Researcher: What surface does this 69-residue minibinder cover on its target, a Micromonospora glyoxalase?

Target sequence: MTSTPVTWFEIGTDRPDEAQGFYAELFGWTFTEEGTAEGGSYRTTTAGEPTGIGGGIRALAEGAPGYAILYAEVADVAQACGRAEAAGGTVLTPPRTTPGGLTLALLRDPVGTHLGLFSSGATA

Starting binder: GDAELAALAREQLRALRRMAFILFVIYFPIVDNGLELNDPRYFEVQAEFNRTRRRYHRVMAEIRRRRAQ

Backbone model:
Amino acid sequence: MTSTPVTWFEIGTDRPDEAQGFYAELFGWTFTEEGTAEGGSYRTTTAGEPTGIGGGIRALAEGAPGYAILYAEVADVAQACGRAEAAGGTVLTPPRTTPGGLTLALLRDPVGTHLGLFSSGATA
Amino acid sequence: GDAELAALAREQLRALRRMAFILFVIYFPIVDNGLELNDPRYFEVQAEFNRTRRRYHRVMAEIRRRRAQ
Repeated sequence: MTSTPVTWFEIGTDRPDEAQGFYAELFGWTFTEEGTAEGGSYRTTTAGEPTGIGGGIRALAEGAPGYAILYAEVADVAQACGRAEAAGGTVLTPPRTTPGGLTLALLRDPVGTHLGLFSSGATA
Repeated sequence: GDAELAALAREQLRALRRMAFILFVIYFPIVDNGLELNDPRYFEVQAEFNRTRRRYHRVMAEIRRRRAQ
């Protein structure tokens, strides 16, 4: 049996400052703001490291519904998307690859839940 | 020692994951097809990612070498 790890989480919200404050108060998370790109701010945290996983808060457009999503880390995102479709899932965002070879995709599982896939570039 | 190498590799891997999401989500968003990337911050993060990836692979190679002995 091979077990694919979840190695990142993302919280999407149209109220990122309030969300950051909530998690800092409740869990003691600390955040680093990573940019002002056109997609809005993104803040990262080392939530629960070294024993947990890291994650981020994505700022959404006003009124957009909030979400929490997990990212599973795979060596080959396109292949994993193919396997997901064969297993009854749906590819919502097809694999996109950066110039440096990092790939990310979004899926919906057969019962309607969203999840992400990505590569970290750590694979030899 | 070996414990220090393993801790260093884990730290590097966490940094690689963080930088991967920064590079992909903020500077190369999924929905922005065809955009030319000119933000100097993208290239700074990409350079640091590449340096960290090289260090990570060197540390992992040394770990494997010690385990083979």

Modeller: It lies across several strands and their adjoining loops, mainly using its first helix. The structures and outcomes I describe are computed predictions, untested by experiment.

Researcher: Before I order R14Q, I22H and F24M together, are they predicted to hurt binding?

Modeller: No, they should help greatly, and this mutant becomes the running best. All lie in helix 1. Binder Q14 trades contact with target E49 for a hydrogen bond to the G52 backbone. Binder H22 adds hydrogen bonds to target E34, which isoleucine only touched. Flexible M24 leaves target R96 and T98 for L102, keeping L104. Their separate contributions are unknown.

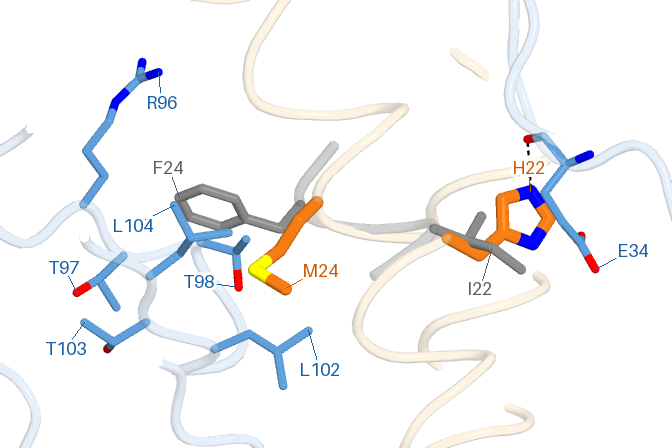
F24M and I22H near target E34, L102 and L104, with old side chains gray, new ones orange and target residues blue. Dashes in these pictures mark polar contacts in a single prediction; the text goes by what most predictions agree on, which may be fewer bonds.

Researcher: Does the V25F, D39H mutant hold on as well in the model?

Modeller: Yes, about as well, so the running best stays. In helix 1, binder F25 extends beyond target Y42 to T36, A37, G40 and S41. D39H removes a binder loop charge near the similarly negative target E38. These contacts don't explain the lack of gain.

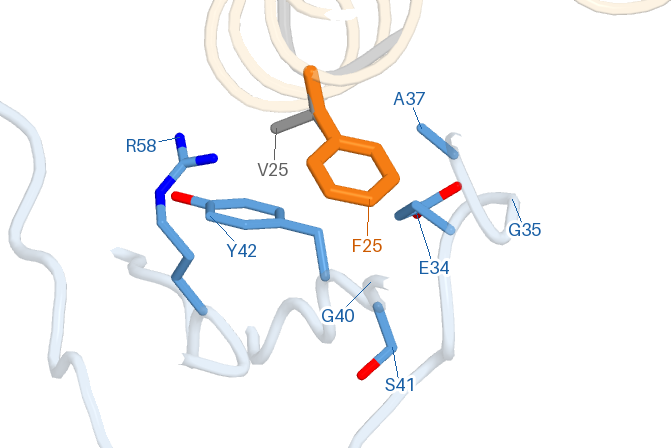
V25F near target A37, G40, S41 and Y42.

Researcher: Evaluate N33D with L35F: is the predicted binder better, worse or equivalent?

Modeller: Far worse, so neither is kept. Binder N33, in helix 1, and L35, in the loop, only grazed target E38. Their replacements find no lasting partner, and binder Q14 loses its hydrogen bond. Another acid near target E38 might be unfavorable, but such small contact changes hardly explain the drop.

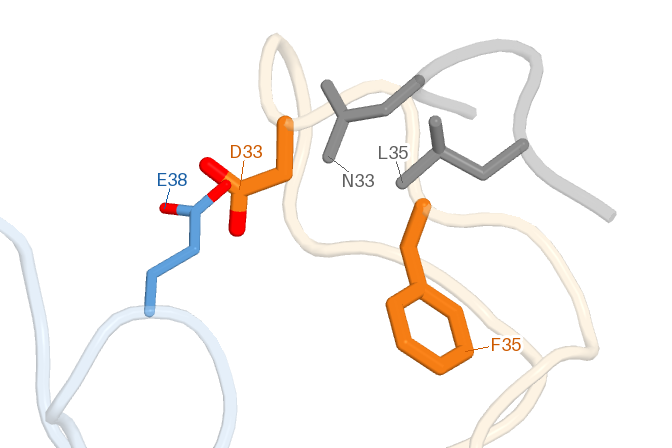
L35F and N33D near target E38, with the old binder overlaid on the new pose.

Researcher: Hypothetically, would R17Y with Y27W make predicted binding worse or better?

Modeller: Much worse, and both are dropped. In helix 1, binder R17 touched target T7 and W8 and formed a salt bridge with E73, while binder Y27 lay against target T98 and P99. The mutant cannot be placed reliably. Tyrosine cannot supply that salt bridge, though the bulkier tryptophan may also matter.

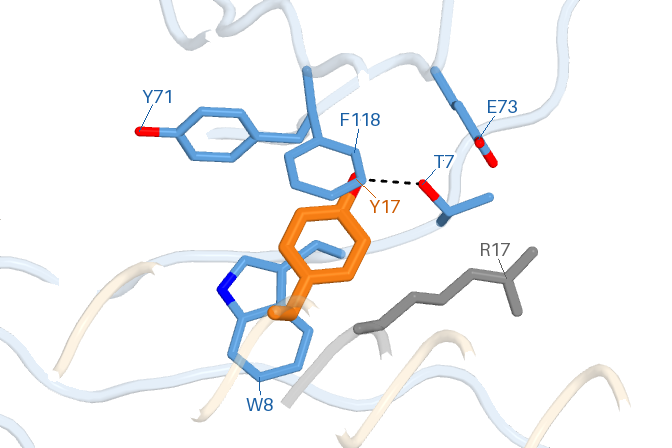
R17Y near target T7, W8 and E73.

Researcher: Is V25F with P29R a gain or a loss for predicted binding?

Modeller: Seemingly a gain, giving a new running best. Binder F25 adds target G35 and S41 to Y42. Binder position 29, late in helix 1, moves from target E38 and G39 to T36, and binder D39 gains a hydrogen bond to the target's A37 backbone. Removing proline may help the helix settle against this loop.

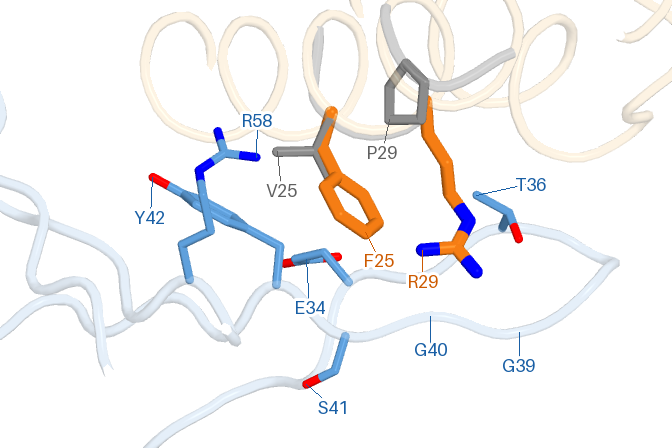
V25F and P29R near target T36, S41 and Y42.

Researcher: Before H22I with R29Y goes on the order sheet, should I expect binding to suffer?

Modeller: No, it is predicted to improve, and this becomes the running best. Binder Y29 spreads beyond target T36 over E38, G39 and G40, hydrogen-bonding to the G40 backbone. Glycines leave backbone exposed, which may suit a flat ring. Restored binder I22 gives up histidine's hydrogen bonds and rests on target E34 and T44, so those bonds appear dispensable.

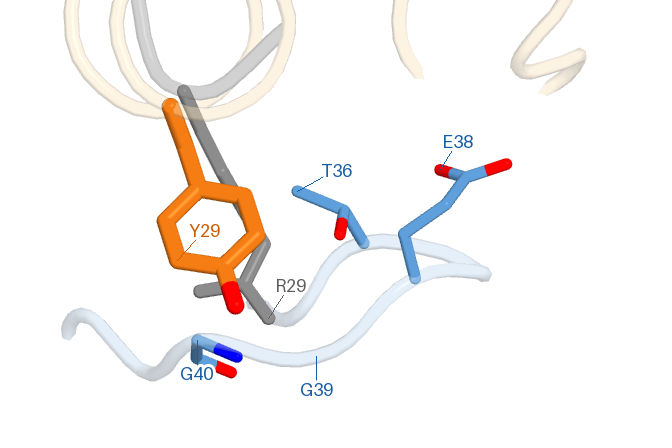
R29Y near target T36, E38, G39 and G40.

Researcher: With Q14R and Y29K, is the modelled hold as good as before?

Modeller: Yes, roughly as good, so the running best stands. Binder R14 swaps a hydrogen bond to the target's P50 backbone for a salt bridge with E49. Binder K29 keeps target T36 and E38 but loses both glycines. A gain and a loss may cancel.

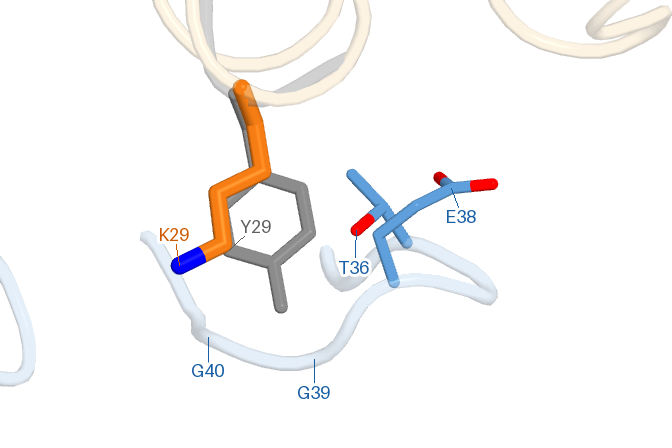
Y29K near target T36, E38, G39 and G40.

Researcher: Evaluate F25W with D39S: better, worse or equivalent?

Modeller: Predicted equivalent, and neither is kept. Binder W25 covers the same target residues as phenylalanine, so the larger ring seems to add little. Binder S39 removes the negative charge near target E38 without gaining a stable contact.

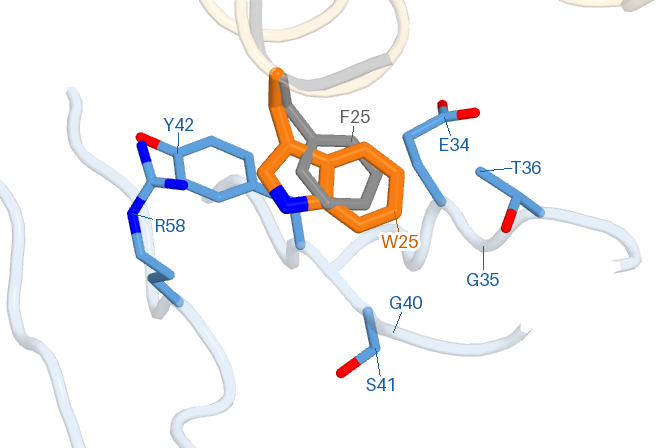
F25W near target E34, T36, G40 and Y42.

Researcher: Would Q14R with F25Y make computed binding worse or better?

Modeller: Neither, so the running best is unchanged. Binder R14 again pairs with target E49. Binder Y25 hydrogen-bonds to the target's S41 backbone and reaches R58, but leaves E34, G35 and T36. The new polar contacts may merely offset lost packing.

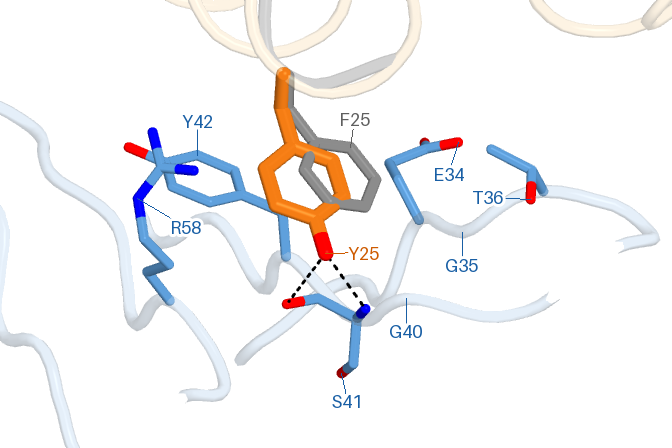
F25Y near target S41, Y42 and R58.

Researcher: In your view, is M24N with H57R a gain or a loss?

Modeller: A predicted loss, so both are discarded. Binder M24 lay among target T98, L102, L104 and F118, whereas asparagine keeps only L104. A short polar side chain probably suits this greasy patch poorly. In helix 2, binder R57 replaces a faint touch on target A122 with a hydrogen bond to the G121 backbone.

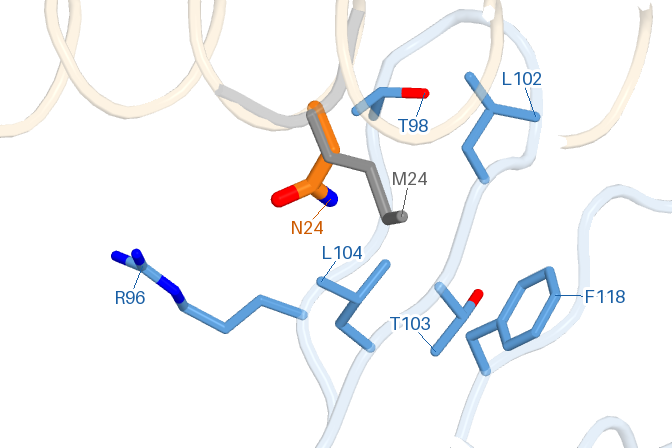
M24N near target T98, L102, L104 and F118.

Researcher: Before I order A20L with F25H, does the pair hurt predicted binding?

Modeller: Yes, severely, so the running best stays. Binder H25 retains only target Y42 from phenylalanine's broad footprint. Binder L20, in helix 1, touches target L102 just as alanine did. The smaller, more polar ring, crowding by leucine, or both could be responsible.

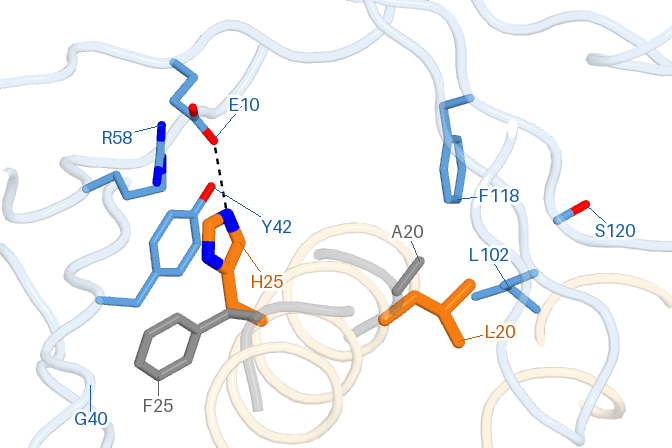
F25H and A20L near target Y42 and L102.

Researcher: Is the M24N, F25H mutant expected to hold on as well as the running best?

Modeller: No, less well, and it is set aside. Binder N24 again keeps only target L104. Binder H25 hydrogen-bonds to target R58 and the G40 backbone, but covers less of the loop. Those bonds apparently cannot repay the packing lost across both positions.

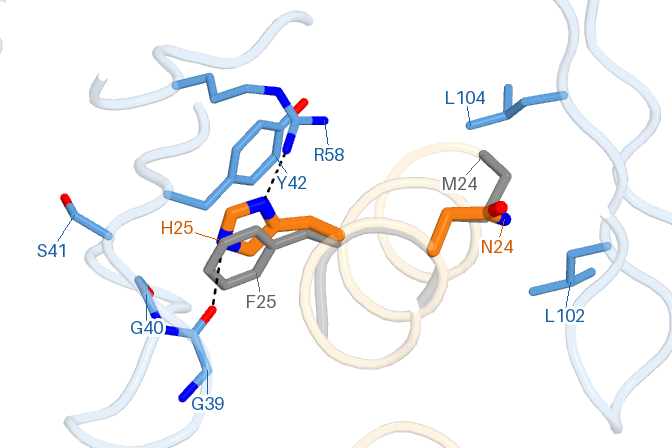
F25H and M24N near target G40, Y42, R58 and L104.

Researcher: Evaluate F21L with L35M: a better, worse or equivalent binder in the model?

Modeller: Worse, so neither carries forward. In helix 1, binder F21 met the target's aromatic W8, Y71 and F118, and leucine loses Y71. Binder M35 preserves the contact with target E38, making the missing ring the likelier cause.

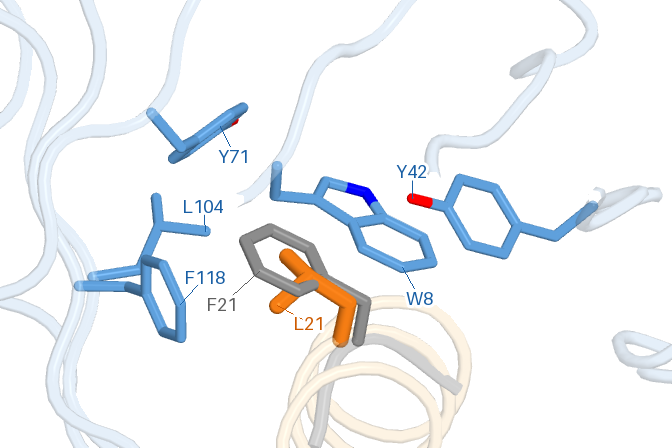
F21L near target W8, Y71 and F118.

Researcher: Hypothetically, would R17Y with Y27P worsen or improve predicted binding?

Modeller: Worsen it greatly, so the running best remains. No dependable placement emerges. Binder R17's salt bridge to target E73 is again impossible, while proline removes the ring that met target T98 and P99 and may distort the helix. Either substitution could be to blame.

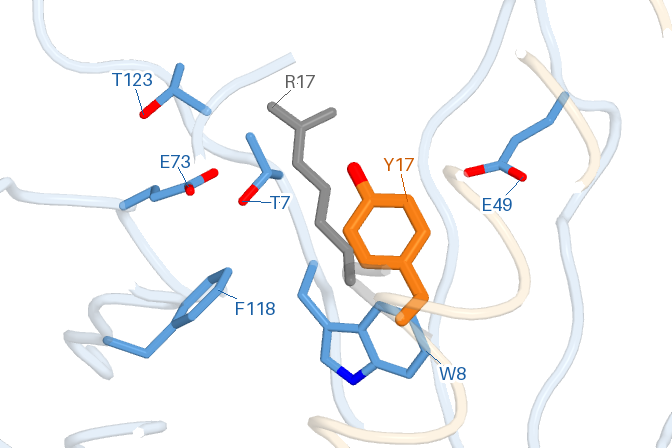
R17Y near target T7, E73 and F118.

Researcher: Is Q14F with I26M a predicted gain or loss?

Modeller: Seemingly a wash, and neither is adopted. Binder F14 touches target E49 and P50 without glutamine's hydrogen bond. Binder M26, in helix 1, meets target T36 as isoleucine did. Both sites appear accommodating.

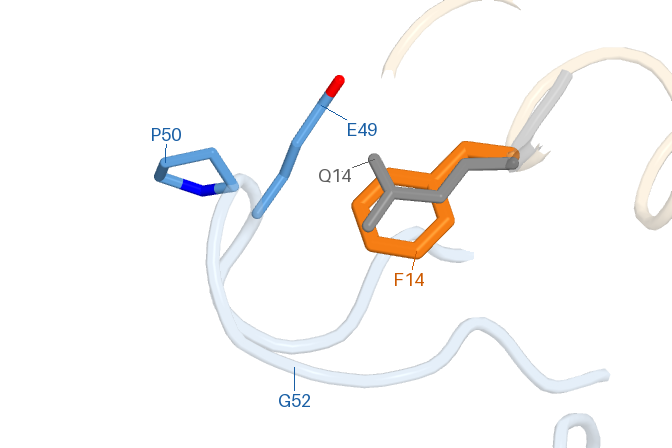
Q14F near target E49, P50 and G52.

Researcher: Before ordering L35E with H57R, should I expect weaker binding?

Modeller: No, the prediction is essentially neutral, and the running best stays. Binder E35 only skims target E38, where leucine rested, perhaps because like charges repel. Binder R57 again bonds to the target's G121 backbone. Its tolerance here suggests M24N drove their earlier joint loss.

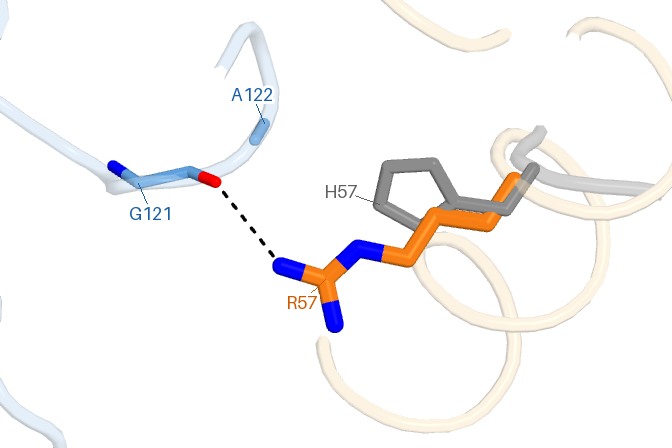
H57R near target G121 and A122.

Researcher: Does the M24A, V31F mutant keep as good a modelled hold?

Modeller: No, a far poorer one, so it is dropped. Binder A24 loses methionine's hydrophobic contacts and merely brushes target E10 as the binder shifts. In helix 1, binder V31 grazed target R96, while phenylalanine finds no consistent partner. Vacating the hydrophobic patch is a plausible cause, though V31F may contribute.

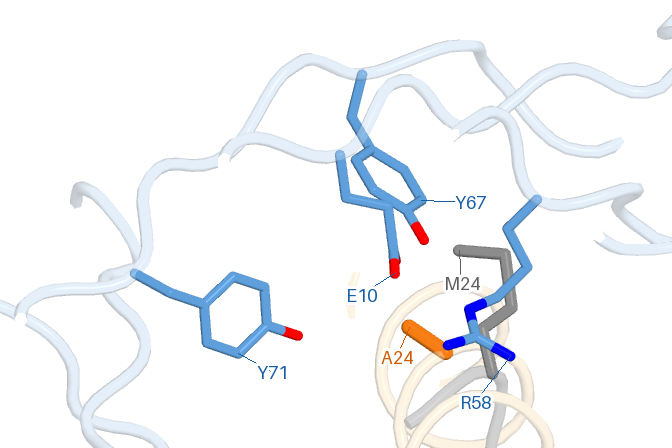
M24A near target E10, R58, Y67 and Y71, with the old binder overlaid on the new pose.

Researcher: Which design is best overall?

Modeller: The one carrying R14Q, F24M, V25F and P29Y, with I22 restored. It is predicted to bind far better than the start, with a confidently modelled interface.

Final binder: GDAELAALAREQLQALRRMAFILMFIYFYIVDNGLELNDPRYFEVQAEFNRTRRRYHRVMAEIRRRRAQ

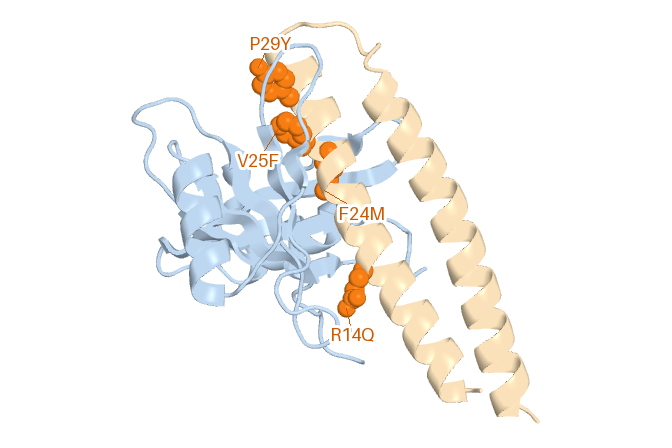
The final complex, with the target pale blue, the binder pale orange and side chains that differ from the start as orange spheres.

Researcher: What does this target want from a binder?

Modeller: The predictions favor a helix with a hydrophobic middle and polar flanks, although grouped substitutions make each preference an inference. They favor an aromatic ring at binder position 21 against target W8, Y71 and F118, and a long nonpolar side chain such as methionine at 24 against target L102 and L104. At binder 25, phenylalanine, tyrosine or tryptophan suits target Y42 and the neighboring loop. Tyrosine at binder 29 covers that loop's glycines, though lysine is tolerated alongside Q14R. Keep binder R17 opposite target E73, and binder Y27 on target T98 and P99. Binder position 14 is permissive.

The predictions argue against small or polar residues at binder 24, histidine at 25, leucine at 21, and N33D combined with L35F, and suggest caution over added bulk at 20 and 31. Avoid trading broad central packing for extra hydrogen bonds.